A nanobody against a T/G mismatch-specific endonuclease

A tryptophan in a long loop marks the site studied here on the T/G mismatch-specific endonuclease from Geodermatophilaceae, a surface that also takes in neighboring helices and strands. All structures and binding effects below were computed, and none was measured.

Target sequence: MDLARRDGTDEAVVLLDRLVHARVVDLADVRSAVAVLPRCRGSAYARRAVALADGLAQSPPETRLRLLLHRSGLPRPVAQYEVRSGGRFVARVDFAWPEHRLALEYDGAWHGAPDELPRDRRRINGLLAAGWRVHFVTKSDLRRPDVLLADLARILSPG

Starting nanobody: QVQLVESGGGLAKPGGSLRLSCVATGTGFPVAARGWYRQAPGKDRELVAEILAGGGTDYADSVKGRFTISRDDAKNAVYLQMSDLKSEDTAVYYCNIITIERVGPVRLLVMYWGQGTRVTVSS

In silico complex, binder last:
Amino acid sequence: MDLARRDGTDEAVVLLDRLVHARVVDLADVRSAVAVLPRCRGSAYARRAVALADGLAQSPPETRLRLLLHRSGLPRPVAQYEVRSGGRFVARVDFAWPEHRLALEYDGAWHGAPDELPRDRRRINGLLAAGWRVHFVTKSDLRRPDVLLADLARILSPG
Amino acid sequence: QVQLVESGGGLAKPGGSLRLSCVATGTGFPVAARGWYRQAPGKDRELVAEILAGGGTDYADSVKGRFTISRDDAKNAVYLQMSDLKSEDTAVYYCNIITIERVGPVRLLVMYWGQGTRVTVSS
């Protein structure tokens, strides 16, 4: 029962992030509307979804990854972070831990061999040249979230 | 540990040629790309040329048709043949590699740099 509600909440958050990003709705207006609803099962669900939405994600997998990271015990990353080097813009990344110089990117299209780079080479090279490490999350990684989180915890550990 | 050693820099006249070499050691992970960057005085470091494990190449517009990147996997080496040199090619040239470092299912991209070799083009 709780698992099914969590899945439904995640899908509602995905939809809200998409609509806010596309400027179909204003997140503040949605929050105001939900705040005045009578308390019931439906409005509790809506309040939770609106509390979790931020409108920054550019795709549903990005929202799902954010929620996974939010529920984890990991340090909270910054979504849609602008990496800069010497004051110049380098790239905007899906998620960042700036103190660790670690970028986390969803790339559902990257299925390549162990020695193959993602398609956006100039952007990735810019990040790497700026001293950032880049980790790519695939679609299959999201199906095994415990493994992904354990690996991120190792990367974020000091030393 | 990964180490990259450049050689082949020096003084050239405009229109001349140089061949840069870079040998990598300690590469315990797959090398996905090898490249050359350069940094002229007062400028940011910029990509000059890159060669992927699969053989694909990319060049800065300013060097296309004049510079050629190549590699020798048996020697773990990458080369930059520079021809028709111009004064604006004066810079410190750095080789690099990009590894895909796997710990379990994690794919972590890491870039390693050489110490640099100076190229001076002057009349």
């Amino acid at each position: 029962m709780d698992l099914a509600r969590r899945d439904g909440t995640d899908e509602a958050v995905v939809l809200l992030d998409r609509l806010v990003h596309a400027r179909v709705v204003d997140l503040a207006d949605v929050r105001s509307a939900v705040a005045v609803l009578p308390r019931c099962r439906g409005s509790a669900y809506a309040r939770r979804a609106v509390a979790l939405a931020d409108g920054l994600a550019q795709s549903p997998p990005e929202t799902r990854l954010r929620l996974l990271l939010h529920r984890s015990g990991l340090p909270r990353p910054v979504a849609q972070y602008e990496v800069r080097s010497g004051g110049r813009f380098v790239a905007r990344v899906d998620f960042a831990w700036p103190e660790h110089r670690l970028a986390l990117e969803y790339d559902g299209a990257w299925h390549g061999a162990p020695d193959e780079l993602p398609r956006d080479r100039r952007r990735i090279n810019g990040l790497l040249a700026a001293g950032w490490r880049v980790h790519f999350v695939t679609k299959s990684d999201l199906r095994r979230p415990d493994v992904l989180l354990a690996d991120l915890a190792r990367i974020l550990s000091p030393g | 540990q990964v180490q990259l050693v450049e050689s082949g820099g020096g003084l050239a006249k405009p229109g001349g040629s140089l061949r840069l070499s870079c040998v990598a050691t300690g590469t315990g992970f797959p090398v996905a790309a090898r490249g050359w960057y350069r940094q002229a005085p007062g400028k940011d470091r910029e990509l000059v040329a890159e060669i992927l494990a699969g053989g694909g190449t990319d060049y800065a517009d300013s060097v296309k048709g004049r510079f050629t990147i190549s590699r020798d996997d048996a020697k773990n080496a990458v080369y930059l043949q520079m021809s028709d040199l111009k004064s604006e090619d004066t810079a410190v040239y750095y080789c690099n590699i990009i590894t895909i470092e796997r710990v379990g299912p994690v794919r972590l991209l890491v870039m390693y740099w050489g110490q640099g070799t100076r190229v001076t083009v002057s009349s």

Numbering runs sequentially along each chain and follows no antibody scheme. All mutations were in the nanobody, and each design was built on and compared with the best one so far, the incumbent.

1. A32→L + I98→S changed CDR1 and CDR3 residues that both lay against target L117, with I98 also reaching target L128. The design was predicted to bind much more weakly, and no reliable pose emerged. Crowding at 32 or loss of nonpolar contact at 98 could have been responsible.

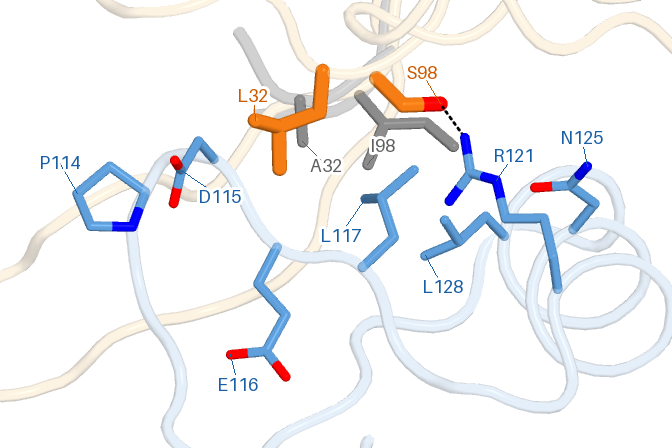
A32→L + I98→S near target L117 and L128, with old side chains gray, new ones orange and target residues blue. Throughout, dashed lines are the polar contacts of just the one model drawn; the discussion ignores those that don't recur across predictions.

2. R107→K replaced a CDR3 arginine that rested on target W110 and hydrogen-bonded through its backbone to target H135. The calculation disfavored it. Lysine kept both contacts and added others with target G112 and F136, so lost contacts were not the explanation. Arginine's flat guanidinium group may suit the tryptophan better.

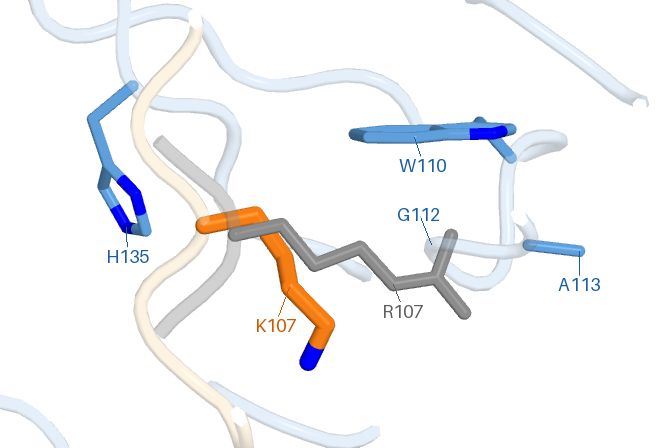
R107→K beside target W110, G112 and H135.

3. A53→S + V106→I altered a CDR2 alanine that grazed target D115 and a CDR3 valine touching target H135, D151 and I155. The pair was predicted to improve binding and became the incumbent. Serine hydrogen-bonded to the D115 backbone, while isoleucine also reached target L148 and L152. Either gain could have helped.

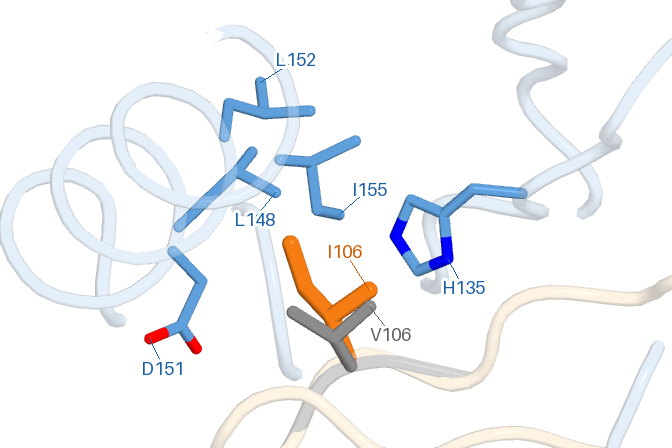
V106→I among target H135, L148, D151, L152 and I155.

4. A33→I + M111→F enlarged a CDR1 residue that brushed target L117 and R121 and a CDR3 residue lying on target L128 and A129. Binding was predicted to be severely impaired. The model found no dependable pose, perhaps because one or both larger side chains did not fit.

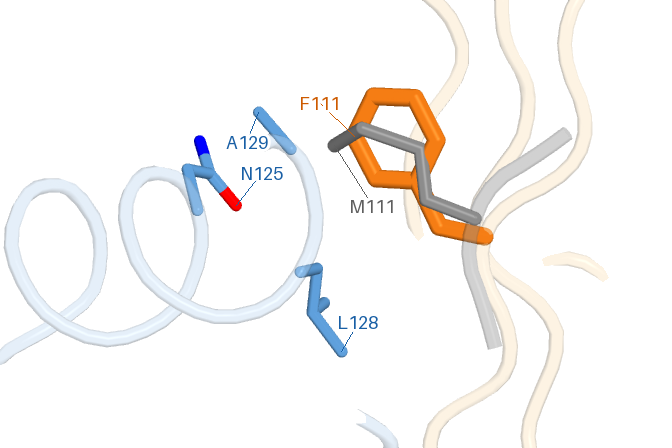
M111→F near target N125, L128 and A129.

5. L52→D put an acid in place of a CDR2 leucine that only skimmed target L117 and R121. Predicted binding was essentially unchanged, and leucine stayed. Aspartate formed a salt bridge with R121, but the cost of shedding water may have offset it.

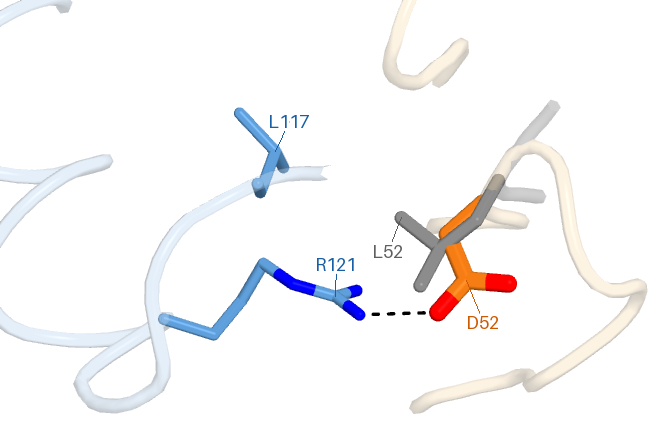
L52→D beside target L117 and R121.

6. I98→P + V103→Q changed CDR3 residues touching target L117 and L128, and target I155, respectively. The calculation strongly disfavored the design and could not place it with confidence. Proline may have distorted the base of the loop, or glutamine may have suited I155 poorly.

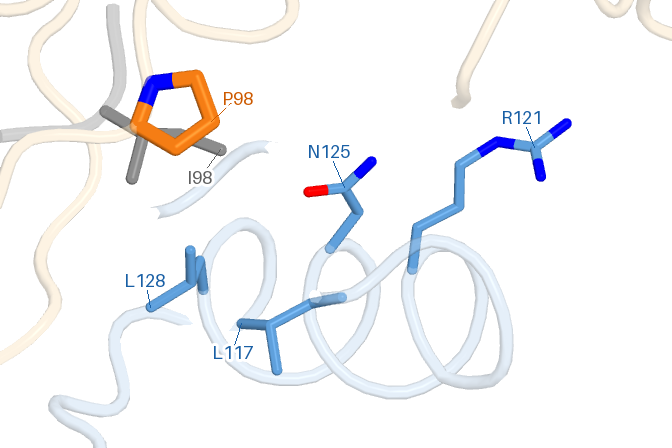
I98→P near target L117, R121 and L128.

7. A32→T modified the alanine resting on target L117. This design was predicted to bind more weakly. Threonine kept that contact and hydrogen-bonded to the backbone of target P114, so the contacts gave no clear cause. A hydroxyl may be costly next to the leucine.

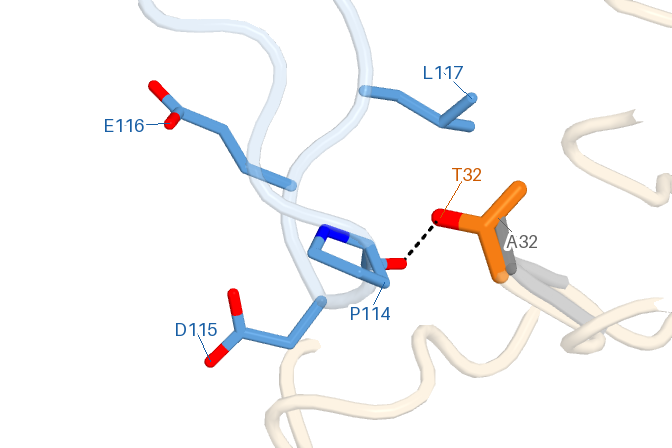
A32→T beside target P114 and L117.

8. T99→V exchanged a hydroxyl for a methyl group at a CDR3 position with no persistent target contact. The mutation was favored by the calculation and carried forward. Valine made no persistent contact either. It may have acted indirectly, steadying the loop between the contacting binder residues I98 and I100.

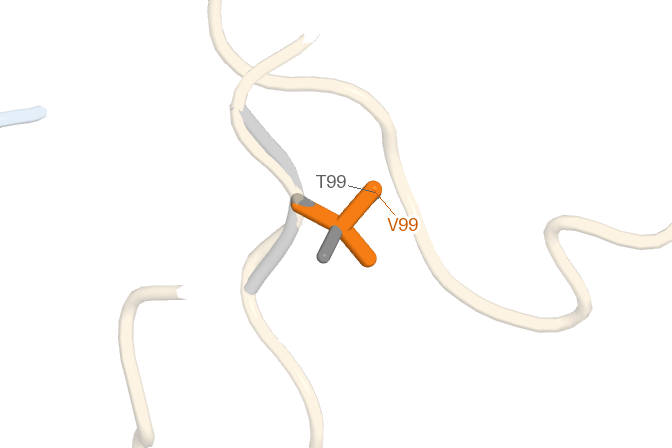
T99→V, with no target residue near enough to be drawn.

9. E50→A removed a CDR2 glutamate that formed a salt bridge with target R121 and a hydrogen bond with target N125. The design was predicted to bind far more weakly. Alanine reached neither residue, and small gains elsewhere, at target P114 and D115, did not compensate. The two polar bonds probably anchored the nanobody on this helix.

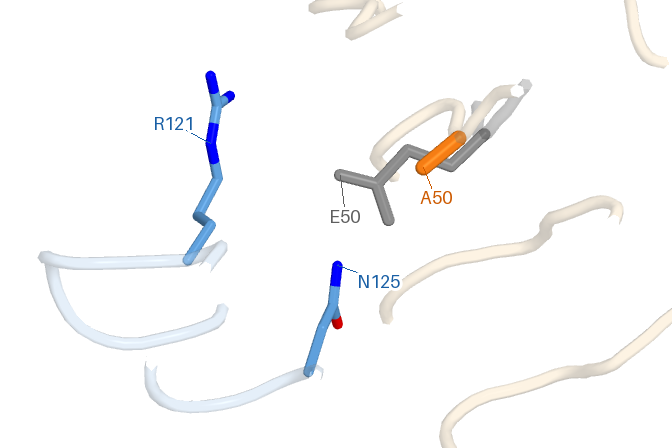
E50→A opposite target R121 and N125.

10. P105→E replaced a CDR3 proline lying against target V147. Tighter binding was predicted, and this design became the incumbent. Glutamate kept the V147 contact and added a hydrogen bond from its backbone to target D151. Proline has no amide hydrogen to donate, so the freed backbone probably mattered more than the charge.

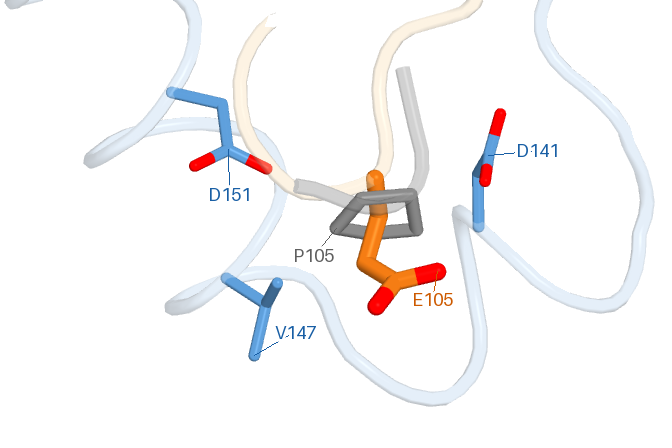
P105→E near target V147 and D151.

11. I106→V restored the starting residue where isoleucine touched target H135, L148, D151, L152 and I155. The calculation showed no clear preference, and isoleucine was retained. Valine lost only L148, while binder L108 gained contact with I155. The extra carbon therefore seemed dispensable in this background.

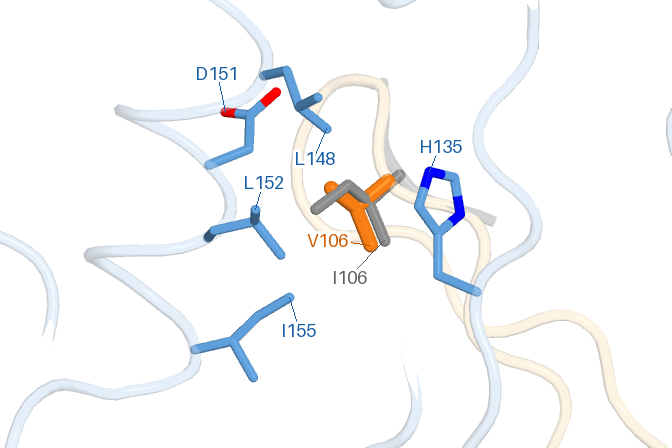
I106→V among target H135, L148, L152 and I155.

12. P30→E + A32→V changed a CDR1 proline that grazed target D115 and the alanine on target L117. Predicted binding held level, and the incumbent stood. Neither new residue kept a lasting contact, and binder L109 lost L117, but binder L52 and D58 engaged target R121. These shifts may have balanced out.

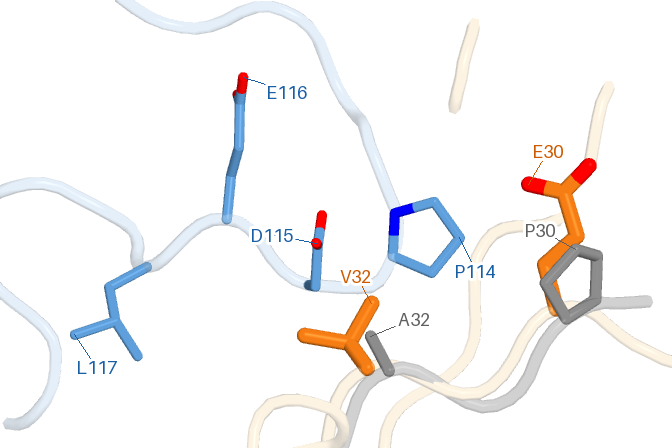
P30→E + A32→V near target D115 and L117.

13. L52→E + S53→R replaced the leucine skimming target L117 and R121 and the serine bonded to the backbone of target D115. The pair was predicted to make little difference and was not kept. Glutamate formed a salt bridge with R121, while arginine found no stable partner. Either the gain and loss cancelled or both were small.

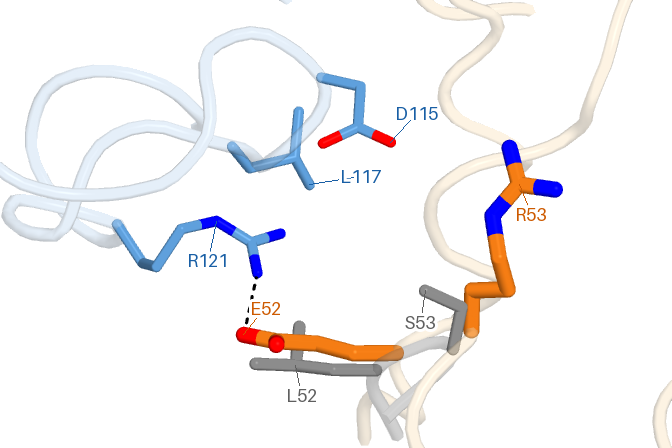
L52→E + S53→R near target D115 and R121.

14. F29→S + E105→R changed a CDR1 residue without lasting target contact and the glutamate at target V147 and D151. The design was predicted to bind about as well as the incumbent, which remained. Arginine preserved the V147 contact and the backbone bond to D151, despite lying near the like charge of target R144. This suggested that charge at 105 mattered little.

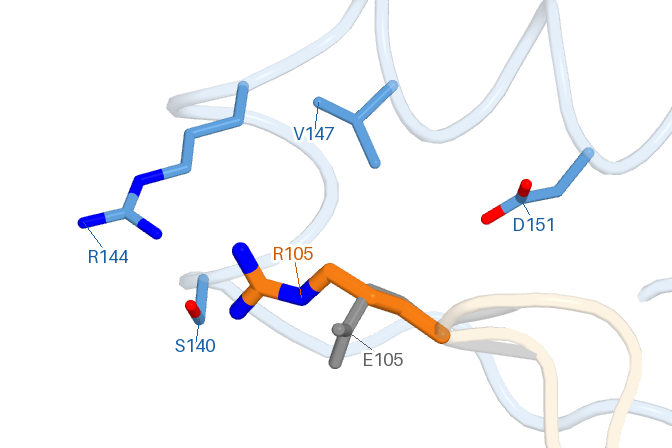
E105→R near target R144, V147 and D151.

15. L109→W enlarged a CDR3 leucine that touched target L117, P118, L128 and F136 and paired backbone to backbone with target V134. The calculation rated it about equal, so leucine stayed. Tryptophan kept all these contacts and reached target W110, while binder R107 gained a salt bridge with target D141 and binder A32 lost L117. The patch apparently accepted extra bulk without rewarding it.

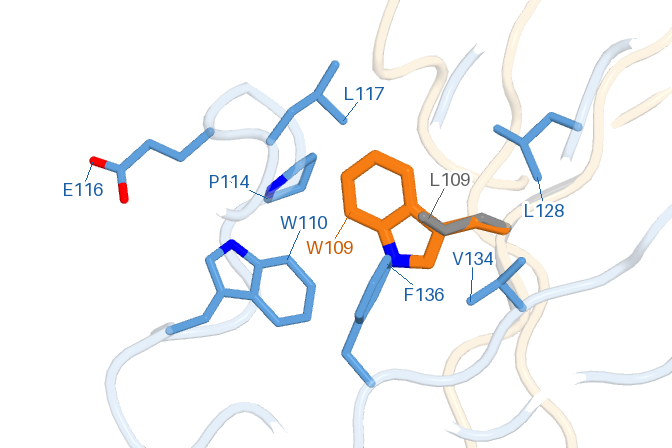
L109→W among target W110, L117, L128 and F136.

16. I106→T + M111→Y replaced the isoleucine against target H135, L148, D151, L152 and I155 and the methionine on target L128 and A129. The pair was predicted to impair binding greatly. Threonine hydrogen-bonded to D151 but lost L148, L152 and I155, and tyrosine traded A129 for contact and a hydrogen bond with target N125. The new polar bonds probably could not repay the lost nonpolar packing, although the two effects were not separated.

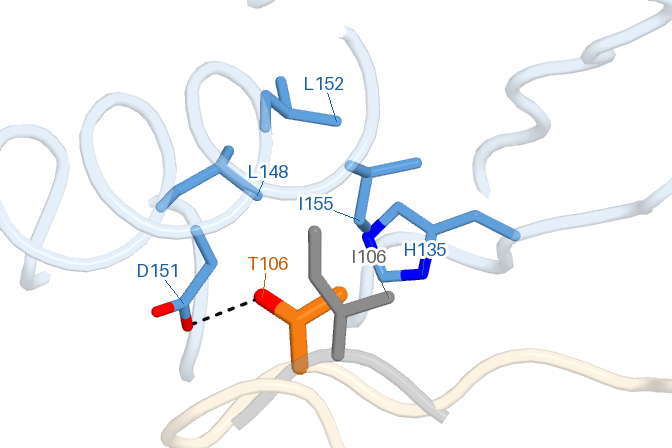
I106→T among target D151, L148, L152 and I155.

17. E105→H + I106→V altered the glutamate at target V147 and D151 and the isoleucine beside it, which spanned target H135, L148, D151, L152 and I155. No appreciable change in binding was predicted, and the incumbent was kept. Histidine preserved the V147 contact and the backbone bond, again pointing to the main chain at 105. Valine lost L148 and L152 but held the rest.

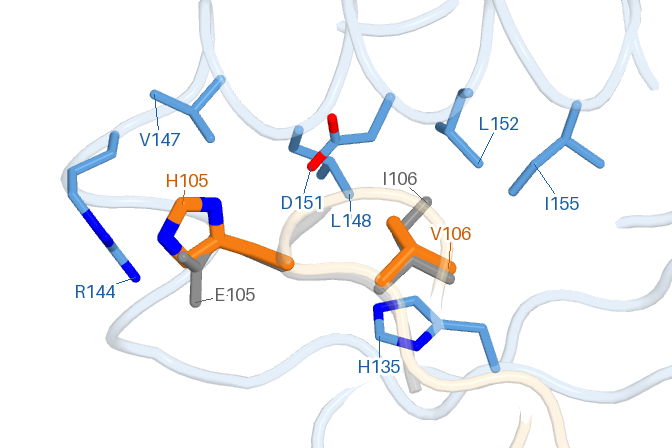
E105→H + I106→V near target V147, D151 and I155.

The best design overall was design 10, carrying A53→S + T99→V + P105→E + V106→I. It was predicted to bind much more tightly than the starting nanobody, and its interface was modelled with confidence.

Final nanobody: QVQLVESGGGLAKPGGSLRLSCVATGTGFPVAARGWYRQAPGKDRELVAEILSGGGTDYADSVKGRFTISRDDAKNAVYLQMSDLKSEDTAVYYCNIIVIERVGEIRLLVMYWGQGTRVTVSS

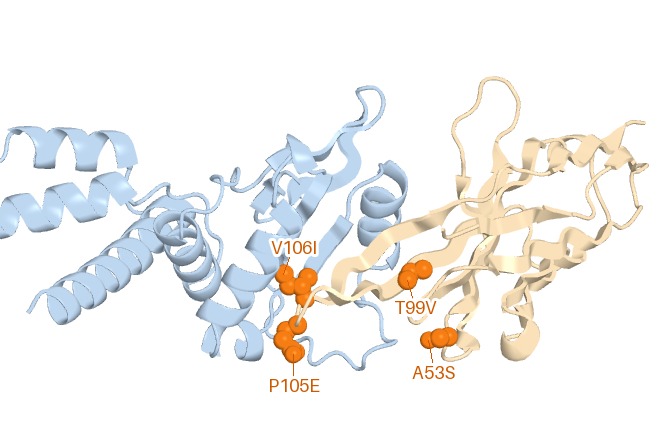
The final complex, with the target pale blue, the nanobody pale orange and the side chains that differ from the start as orange spheres.

The predictions favored a largely nonpolar CDR3 laid along the target strand from V134 to F136. Binder I98, L109 and M111 together covered target L117 and L128, and position 109 accepted leucine or tryptophan. Position 106 suited isoleucine or valine against target H135 and I155. Valine was preferred to threonine at 99, although it made no lasting target contact.

Among polar features, the calculation favored glutamate at binder position 50, facing target R121 and N125. It preferred arginine to lysine at 107, where the final model showed packing on target W110 and hydrogen bonds to the backbone of target A113 and P114. At 105 it favored a backbone able to bond to target D151, with glutamate, arginine and histidine faring alike. Acids at 52 brought no predicted gain, and the benefit of serine at 53 was never isolated.

The predictions argued against removing the acid at 50, proline at 105 and threonine at 32. Serine or proline at 98, threonine at 106 and aromatic residues at 111 also appeared best avoided, though each was tested only alongside another mutation.